The target was the NifB/NifX family molybdenum-iron cluster-binding protein from Candidatus Hadarchaeum sp.

Target sequence, possibly a single domain: MAKVKIAIATDGRKGLGDEVAEHFAKAETFTIVTIEGKKAHVEIMENPAAKLLKGRGPTVVRLLRDNGVNTVVAGGFGSGSLALLRQGGFCVARVQPKVKVSEVIRSELYKNTF

Starting nanobody (VHH), numbered sequentially along the chain: QVQLVESGGGLVQAGDSLRLSCAASGRTSSVSIYAWFRQAPGKEREFVAAITRILGRTYYADSVRGRFTISKDNAKNTVNLRMNSLKSEDTAIYYCAAAFVLDFGRPSKPEEYDYWGQGTQVTVSS

Every structure and outcome here was computed, and none was measured in an assay.

Trial 1, R27H+Y115R, was predicted to stabilize the complex. In CDR1, Arg27 had grazed the target's Arg86 and Gln87, and His27 grazed only Arg86. In CDR3, Tyr115 had hydrogen-bonded to Arg86, whereas Arg115 placed a like charge beside it. That exchange looked unfavorable, so these contacts did not explain the gain, although the binder's Leu55 newly packed against target Ile6. Both substitutions entered the reference, the best design so far.

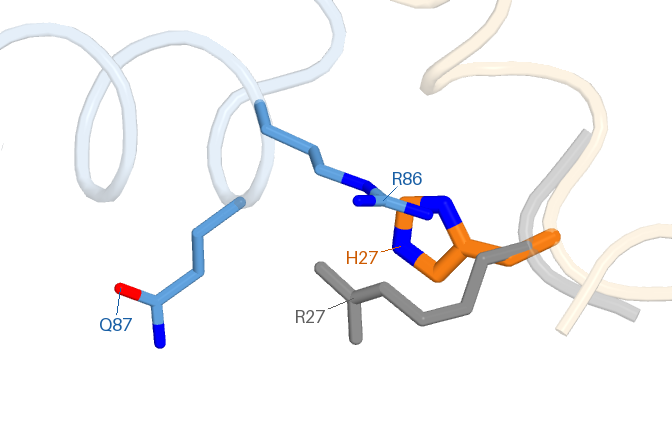
R27H near target Arg86 and Gln87, with the old side chain in gray, the new one in orange and target residues in blue. Only one of the repeated predictions is pictured each time, with dashes for its possible hydrogen bonds; the description keeps to bonds found in a majority of the models.

Trial 2, F100N, scored far below the reference. Phe100 in CDR3 had rested against the target's helical residues Leu82, Leu85 and Arg86 and the strand residue Val92. With Asn100, the model could not place the binder with confidence. A small polar amide was probably a poor replacement for a ring covering this largely nonpolar patch.

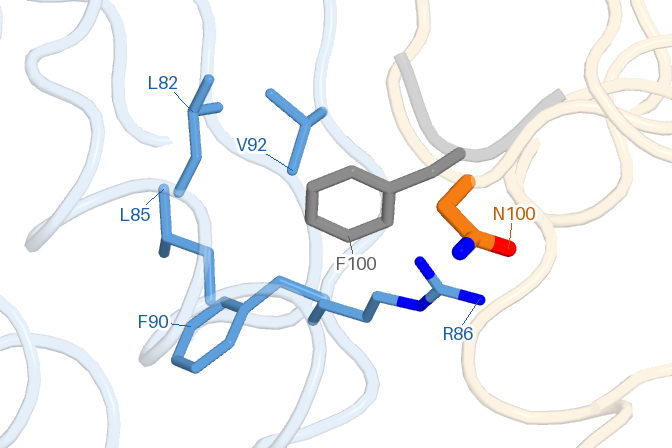
F100N overlaid on the earlier pose, with target Leu82, Leu85, Arg86 and Val92.

Trial 3, H27R+T52S+P107V, was predicted to be advantageous. The restored Arg27 again brushed target Arg86 and Gln87, while binder positions 52 in CDR2 and 107 in CDR3 had no persistent target contact before or after. Elsewhere, the binder's Asp103 packed against target Arg94, and Arg115 no longer sat close to Arg86. An indirect effect on loop shape was plausible, but no single substitution could be credited. All three were carried forward.

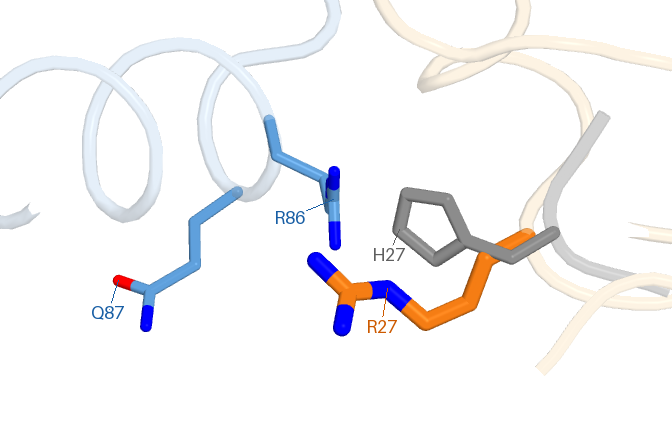
H27R beside target Arg86 and Gln87.

Trial 4, D103T, scored above the reference. Asp103 in CDR3 had packed against target Arg94 and formed a salt bridge with it. Thr103 kept the packing and made a hydrogen bond instead, and the binder's Arg115 returned to the vicinity of Arg86. The charge pair was evidently dispensable. Threonine's branched side chain favors an extended backbone, which may have suited a loop segment lying along a target strand. This variant became the reference.

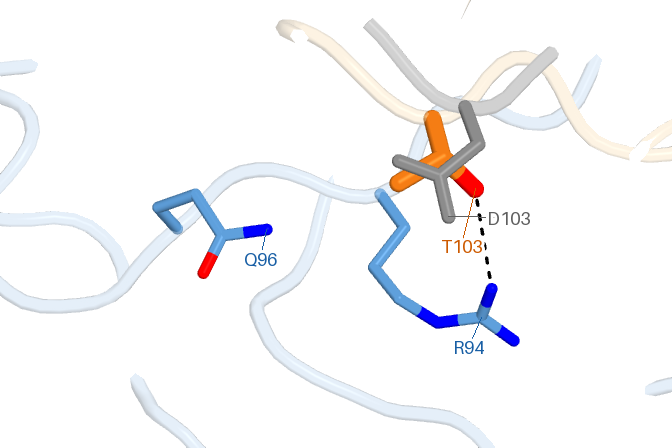
D103T with target Arg94 and Gln96.

Trial 5, R57Q, was predicted to be tolerated, scoring about level with the reference. Arg57 in CDR2 had leaned on target Glu108; Gln57 did so too, and also packed against and hydrogen-bonded to Asn112. Other contacts reshuffled, with the binder's Ile54 trading target Thr71 for Asn70. The new hydrogen bond brought no net benefit, and Arg57 was retained.

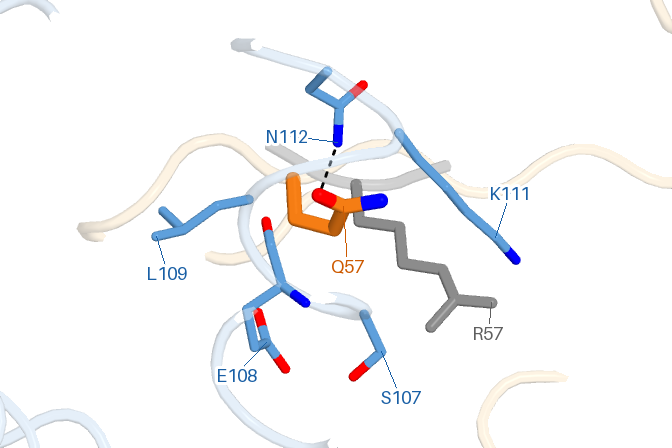
R57Q near target Glu108 and Asn112.

In trial 6, I54F was predicted to stabilize the complex. Ile54 in CDR2 had touched target Thr71 and Cys91. The binder shifted its pose, and Phe54 reached Ile6, Thr71, Val73 and Ala93 on the target's strands and Val104 on a helix. The larger ring appeared to fill a hydrophobic pocket that isoleucine had only bordered. The binder's Leu55 exchanged target Leu109 for Ile6 and Ile35, and Arg57 gained a hydrogen bond to the backbone of target Val104. Phe54 was adopted into the reference.

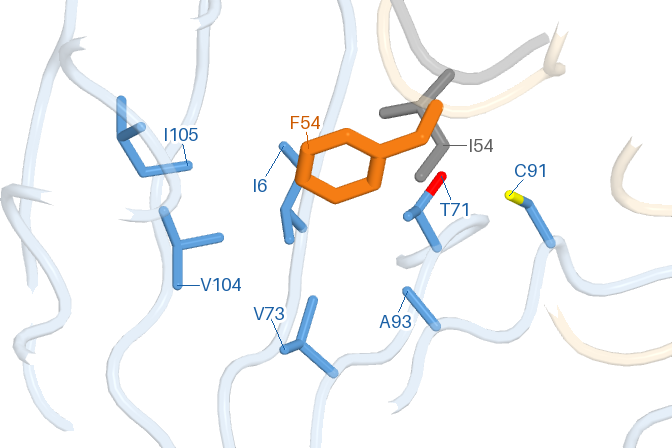
I54F among target Ile6, Thr71, Val73, Cys91, Ala93 and Val104.

Trial 7, R53S+R57Q+F100Y, scored below the reference. In CDR2, Ser53 still touched target Cys91 but lacked the hydrogen bond from Arg53 to the Gly89 backbone. Gln57 packed against target Tyr110 in place of the bond from Arg57 to the Val104 backbone. Tyr100 lay against Arg86 as Phe100 had. The missing backbone bonds offered a likely explanation, though the effects could not be separated, and the earlier tolerance of Gln57 dated from before the pose shifted. The variant was dropped.

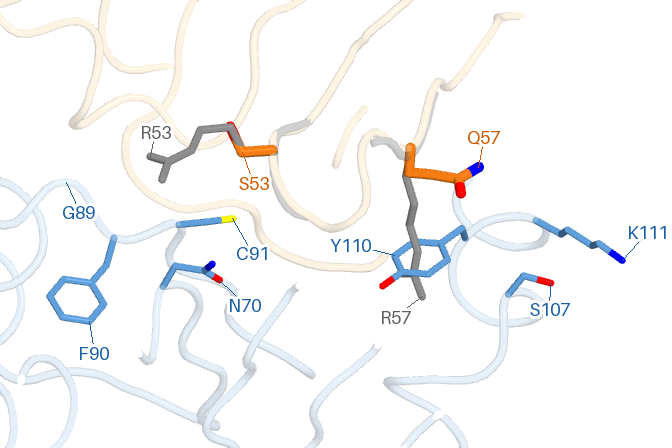
R53S and R57Q, with target Gly89, Cys91 and Tyr110.

Trial 8, F54I+L102F+T103D, was predicted to be highly damaging. Ile54 touched only target Cys91, giving up the pocket that Phe54 had occupied. In CDR3, Phe102 preserved both the backbone hydrogen bonds of Leu102 to target Val92 and Arg94 and its packing on Ala93. Asp103 hardly reached Arg94, to which Thr103 had hydrogen-bonded. Reversing two advantageous substitutions could have accounted for the decline, so the trial said little about Phe102 itself.

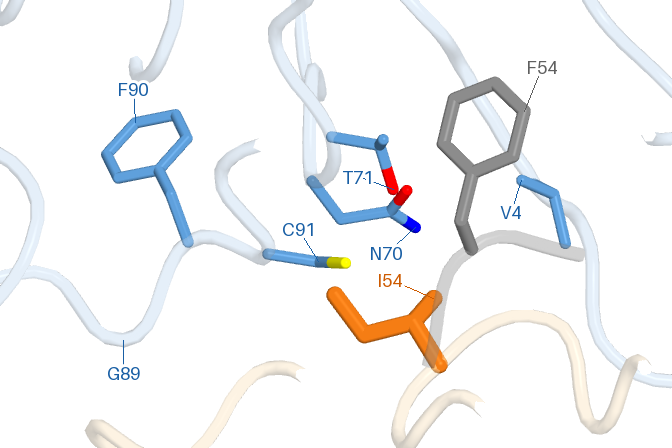
F54I with the earlier binder overlaid on the new pose, near target Asn70, Thr71 and Cys91.

Trial 9, S32T, left the predicted stability essentially unchanged. Like Ser32, Thr32 in CDR1 hydrogen-bonded to the backbone of target Val92, while the binder's Phe54 gained contact with Cys91 and lost Ile6. The site seemed to accept an extra methyl group when the hydroxyl remained. With no advantage to the change, the reference kept Ser32.

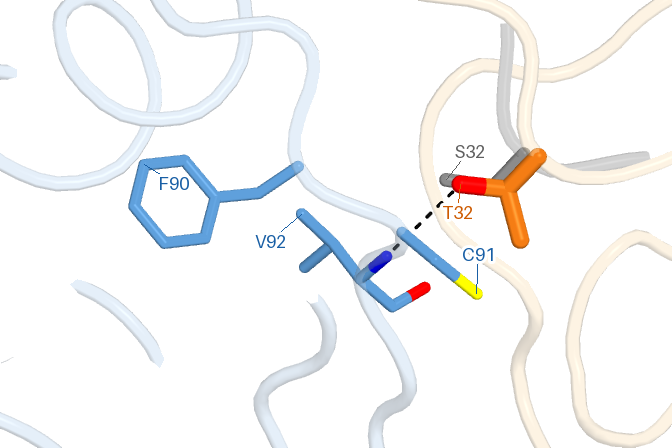
S32T beside target Phe90, Cys91 and Val92.

Trial 10, R53V+F104V, was predicted to destabilize the complex greatly. Val53 stayed against target Cys91 but could not make the side-chain hydrogen bond to Gly89. In CDR3, Phe104 had covered target Ala93, Val95 and Val104; the smaller valine reached only Val95, although its backbone bond to Arg94 survived. The binder's Phe54 also lost target Val73 and Val104, and Leu55 lost Ile6. This suggested that the two phenylalanines supported a shared hydrophobic cluster, but the substitution at 53 may have contributed as well.

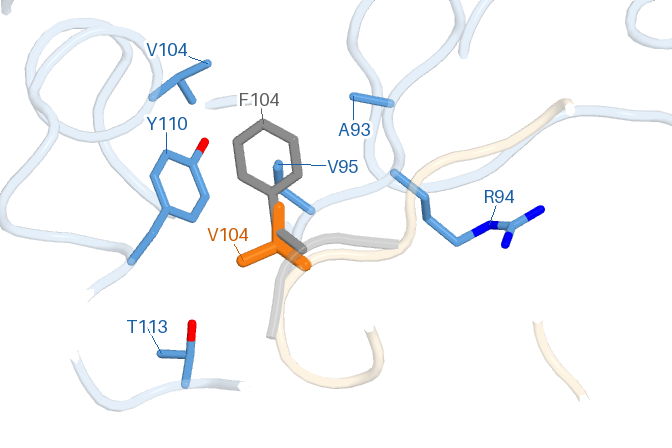
F104V with target Ala93, Arg94, Val95 and Val104.

Trial 11, S30I+L102M+F104R, scored below the reference. Ile30 in CDR1 packed against target Arg86 just as Ser30 had. Met102 held the backbone bonds to Val92 and Arg94 but no longer touched Ala93. Arg104 kept the backbone bond to Arg94 and the contact with Val95, and added a salt bridge to target Glu103, yet left target Ala93 and Val104. The new charge pair apparently did not make up for the lost nonpolar packing, and none of the three was kept.

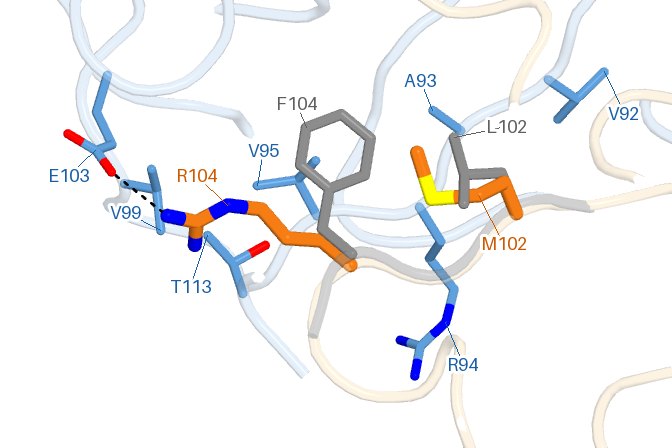
F104R and L102M, with target Val92, Ala93, Arg94, Val95 and Glu103.

In trial 12, S32R+L55D+F100N fell far below the reference, and no reliable pose emerged. Ser32 had bonded to the target's Val92 backbone, Leu55 had packed against Ile6 and Ile35, and Phe100 had rested on Arg86. A bulky arginine at 32 and a carboxylate facing two isoleucines were both plausible liabilities. However, F100N alone had already left an earlier design without a reliable pose, so neither could be judged separately.

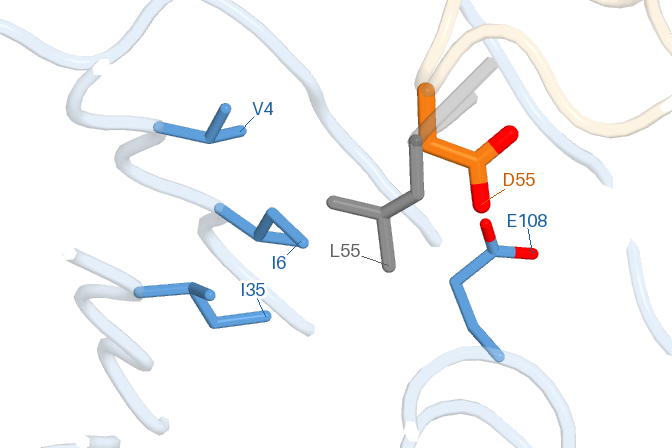
L55D overlaid on the earlier pose, with target Val4, Ile6, Ile35 and Glu108.

Trial 13, R27F, was predicted to be neutral. Neither Arg27 nor Phe27 made lasting contact with the target in this pose. Exchanging a charged side chain for an aromatic one presumably mattered little because this part of CDR1 lay outside the interface. Arg27 stayed.

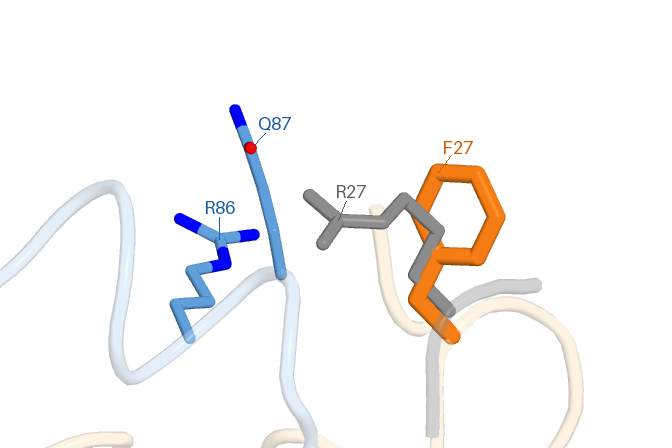
R27F with target Arg86 and Gln87.

Trial 14, S32I, was predicted to be severely damaging. The hydroxyl of Ser32 had hydrogen-bonded to the backbone of target Val92, and with Ile32 the binder had no dependable placement. Since threonine, which is also branched, had been tolerated, the likely causes were the missing hydroxyl, the greater bulk, or both.

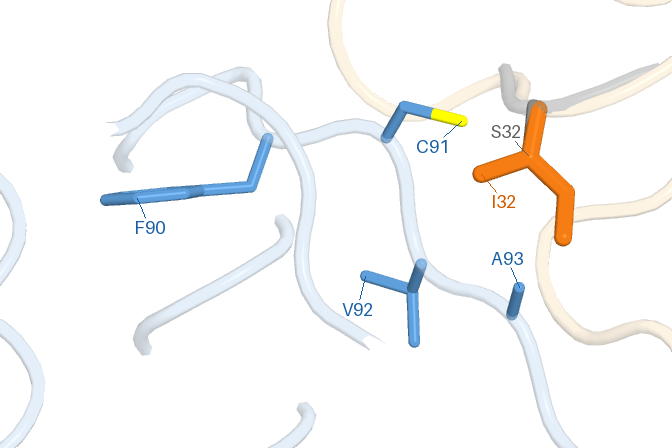
S32I overlaid on the earlier pose, beside target Cys91, Val92 and Ala93.

Trial 15, R53H, scored below the reference. His53 maintained the packing against target Cys91 but lost the hydrogen bond to the backbone of Gly89 in the adjoining loop. Serine and valine had lost the same bond in combined variants. With position 53 now changed alone, the result suggested that arginine's long reach and hydrogen-bond donors were useful there, and Arg53 remained.

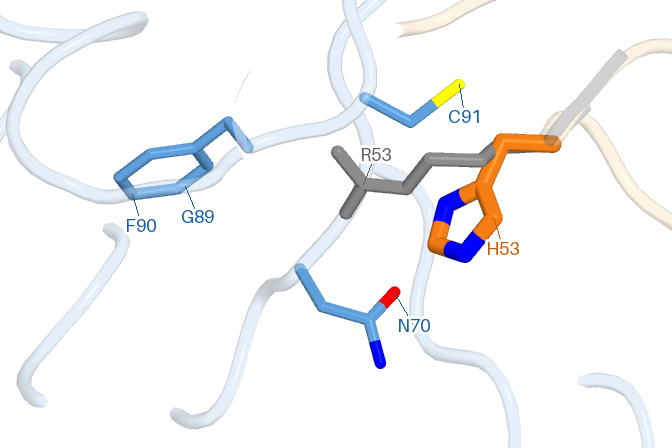
R53H near target Gly89, Phe90 and Cys91.

Trial 16, L102K, was predicted to destabilize the complex substantially. Lys102 retained the backbone bonds to target Val92 and Arg94 and formed a salt bridge with Glu108, but abandoned the packing of Leu102 on Ala93. CDR2 was also disturbed: Leu55 moved from target Ile6 to Leu109, and Arg57 lost its bond to the target Val104 backbone. Placing a charge beside the hydrophobic cluster probably cost more than the salt bridge returned.

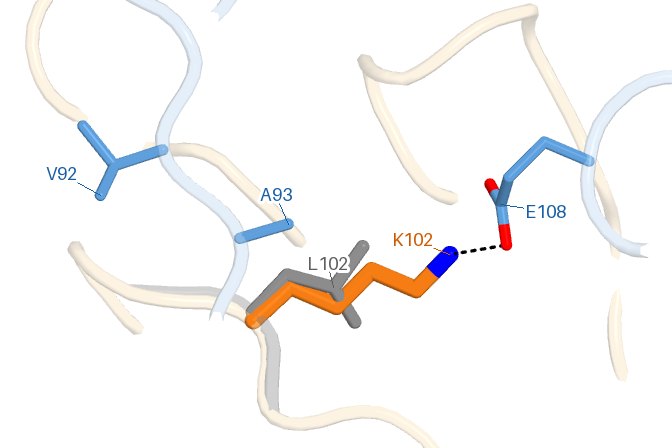
L102K with target Val92, Ala93 and Glu108.

Trial 17, V101G, scored far below the reference. Val101 in CDR3 had packed against target Val92 and Arg94, and the glycine variant could not be docked with confidence. Removing the side chain eliminated that packing and probably loosened the backbone just before the segment that paired with the target strand. Val101 was retained.

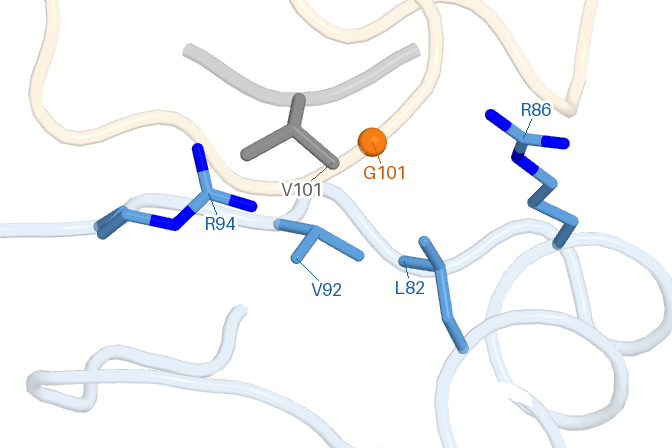
V101G overlaid on the earlier pose, with target Leu82, Arg86, Val92 and Arg94.

The best design overall was the reference established in trial 6, carrying T52S+I54F+D103T+P107V+Y115R relative to the start. It scored far above the starting nanobody, and its interface was predicted with confidence.

Its sequence was: QVQLVESGGGLVQAGDSLRLSCAASGRTSSVSIYAWFRQAPGKEREFVAAISRFLGRTYYADSVRGRFTISKDNAKNTVNLRMNSLKSEDTAIYYCAAAFVLTFGRVSKPEEYDRWGQGTQVTVSS

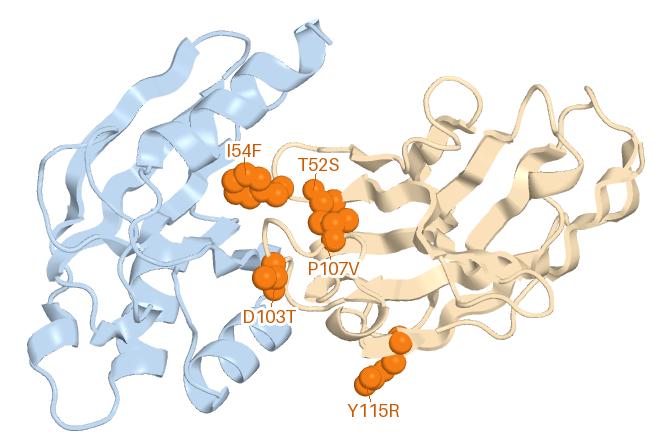
The whole final complex, with the target in pale blue, the binder in pale orange and side chains that differ from the start as orange spheres.

Taken together, the predictions favored a binder that paired its CDR3 backbone with target Val92 and Arg94, through positions 102 and 104, and covered the neighboring hydrophobic surface. The preferred side chains were an aromatic ring at 54 for the pocket around target Ile6, Val73 and Ala93, leucine at 102 against Ala93, and phenylalanine at 100 against the Arg86 helix. Valine at 101 supported the paired segment, and threonine was preferred to aspartate at 103. Phe104 and Leu55 completed the nonpolar surface, although they were only replaced in combinations. Around it, the predictions favored a small hydroxyl-bearing residue at 32 for the Val92 backbone and arginine at 53 for the Gly89 backbone. Evidence for arginine at 57 was weaker, and position 27 was permissive.

The changes to avoid were shrinking the hydrophobic anchors or making them polar, putting glycine at 101, and placing a bulky residue without a hydroxyl at 32. Designs that traded nonpolar packing at 102 or 104 for a salt bridge were also predicted to form less stable complexes, even with the backbone pairing intact.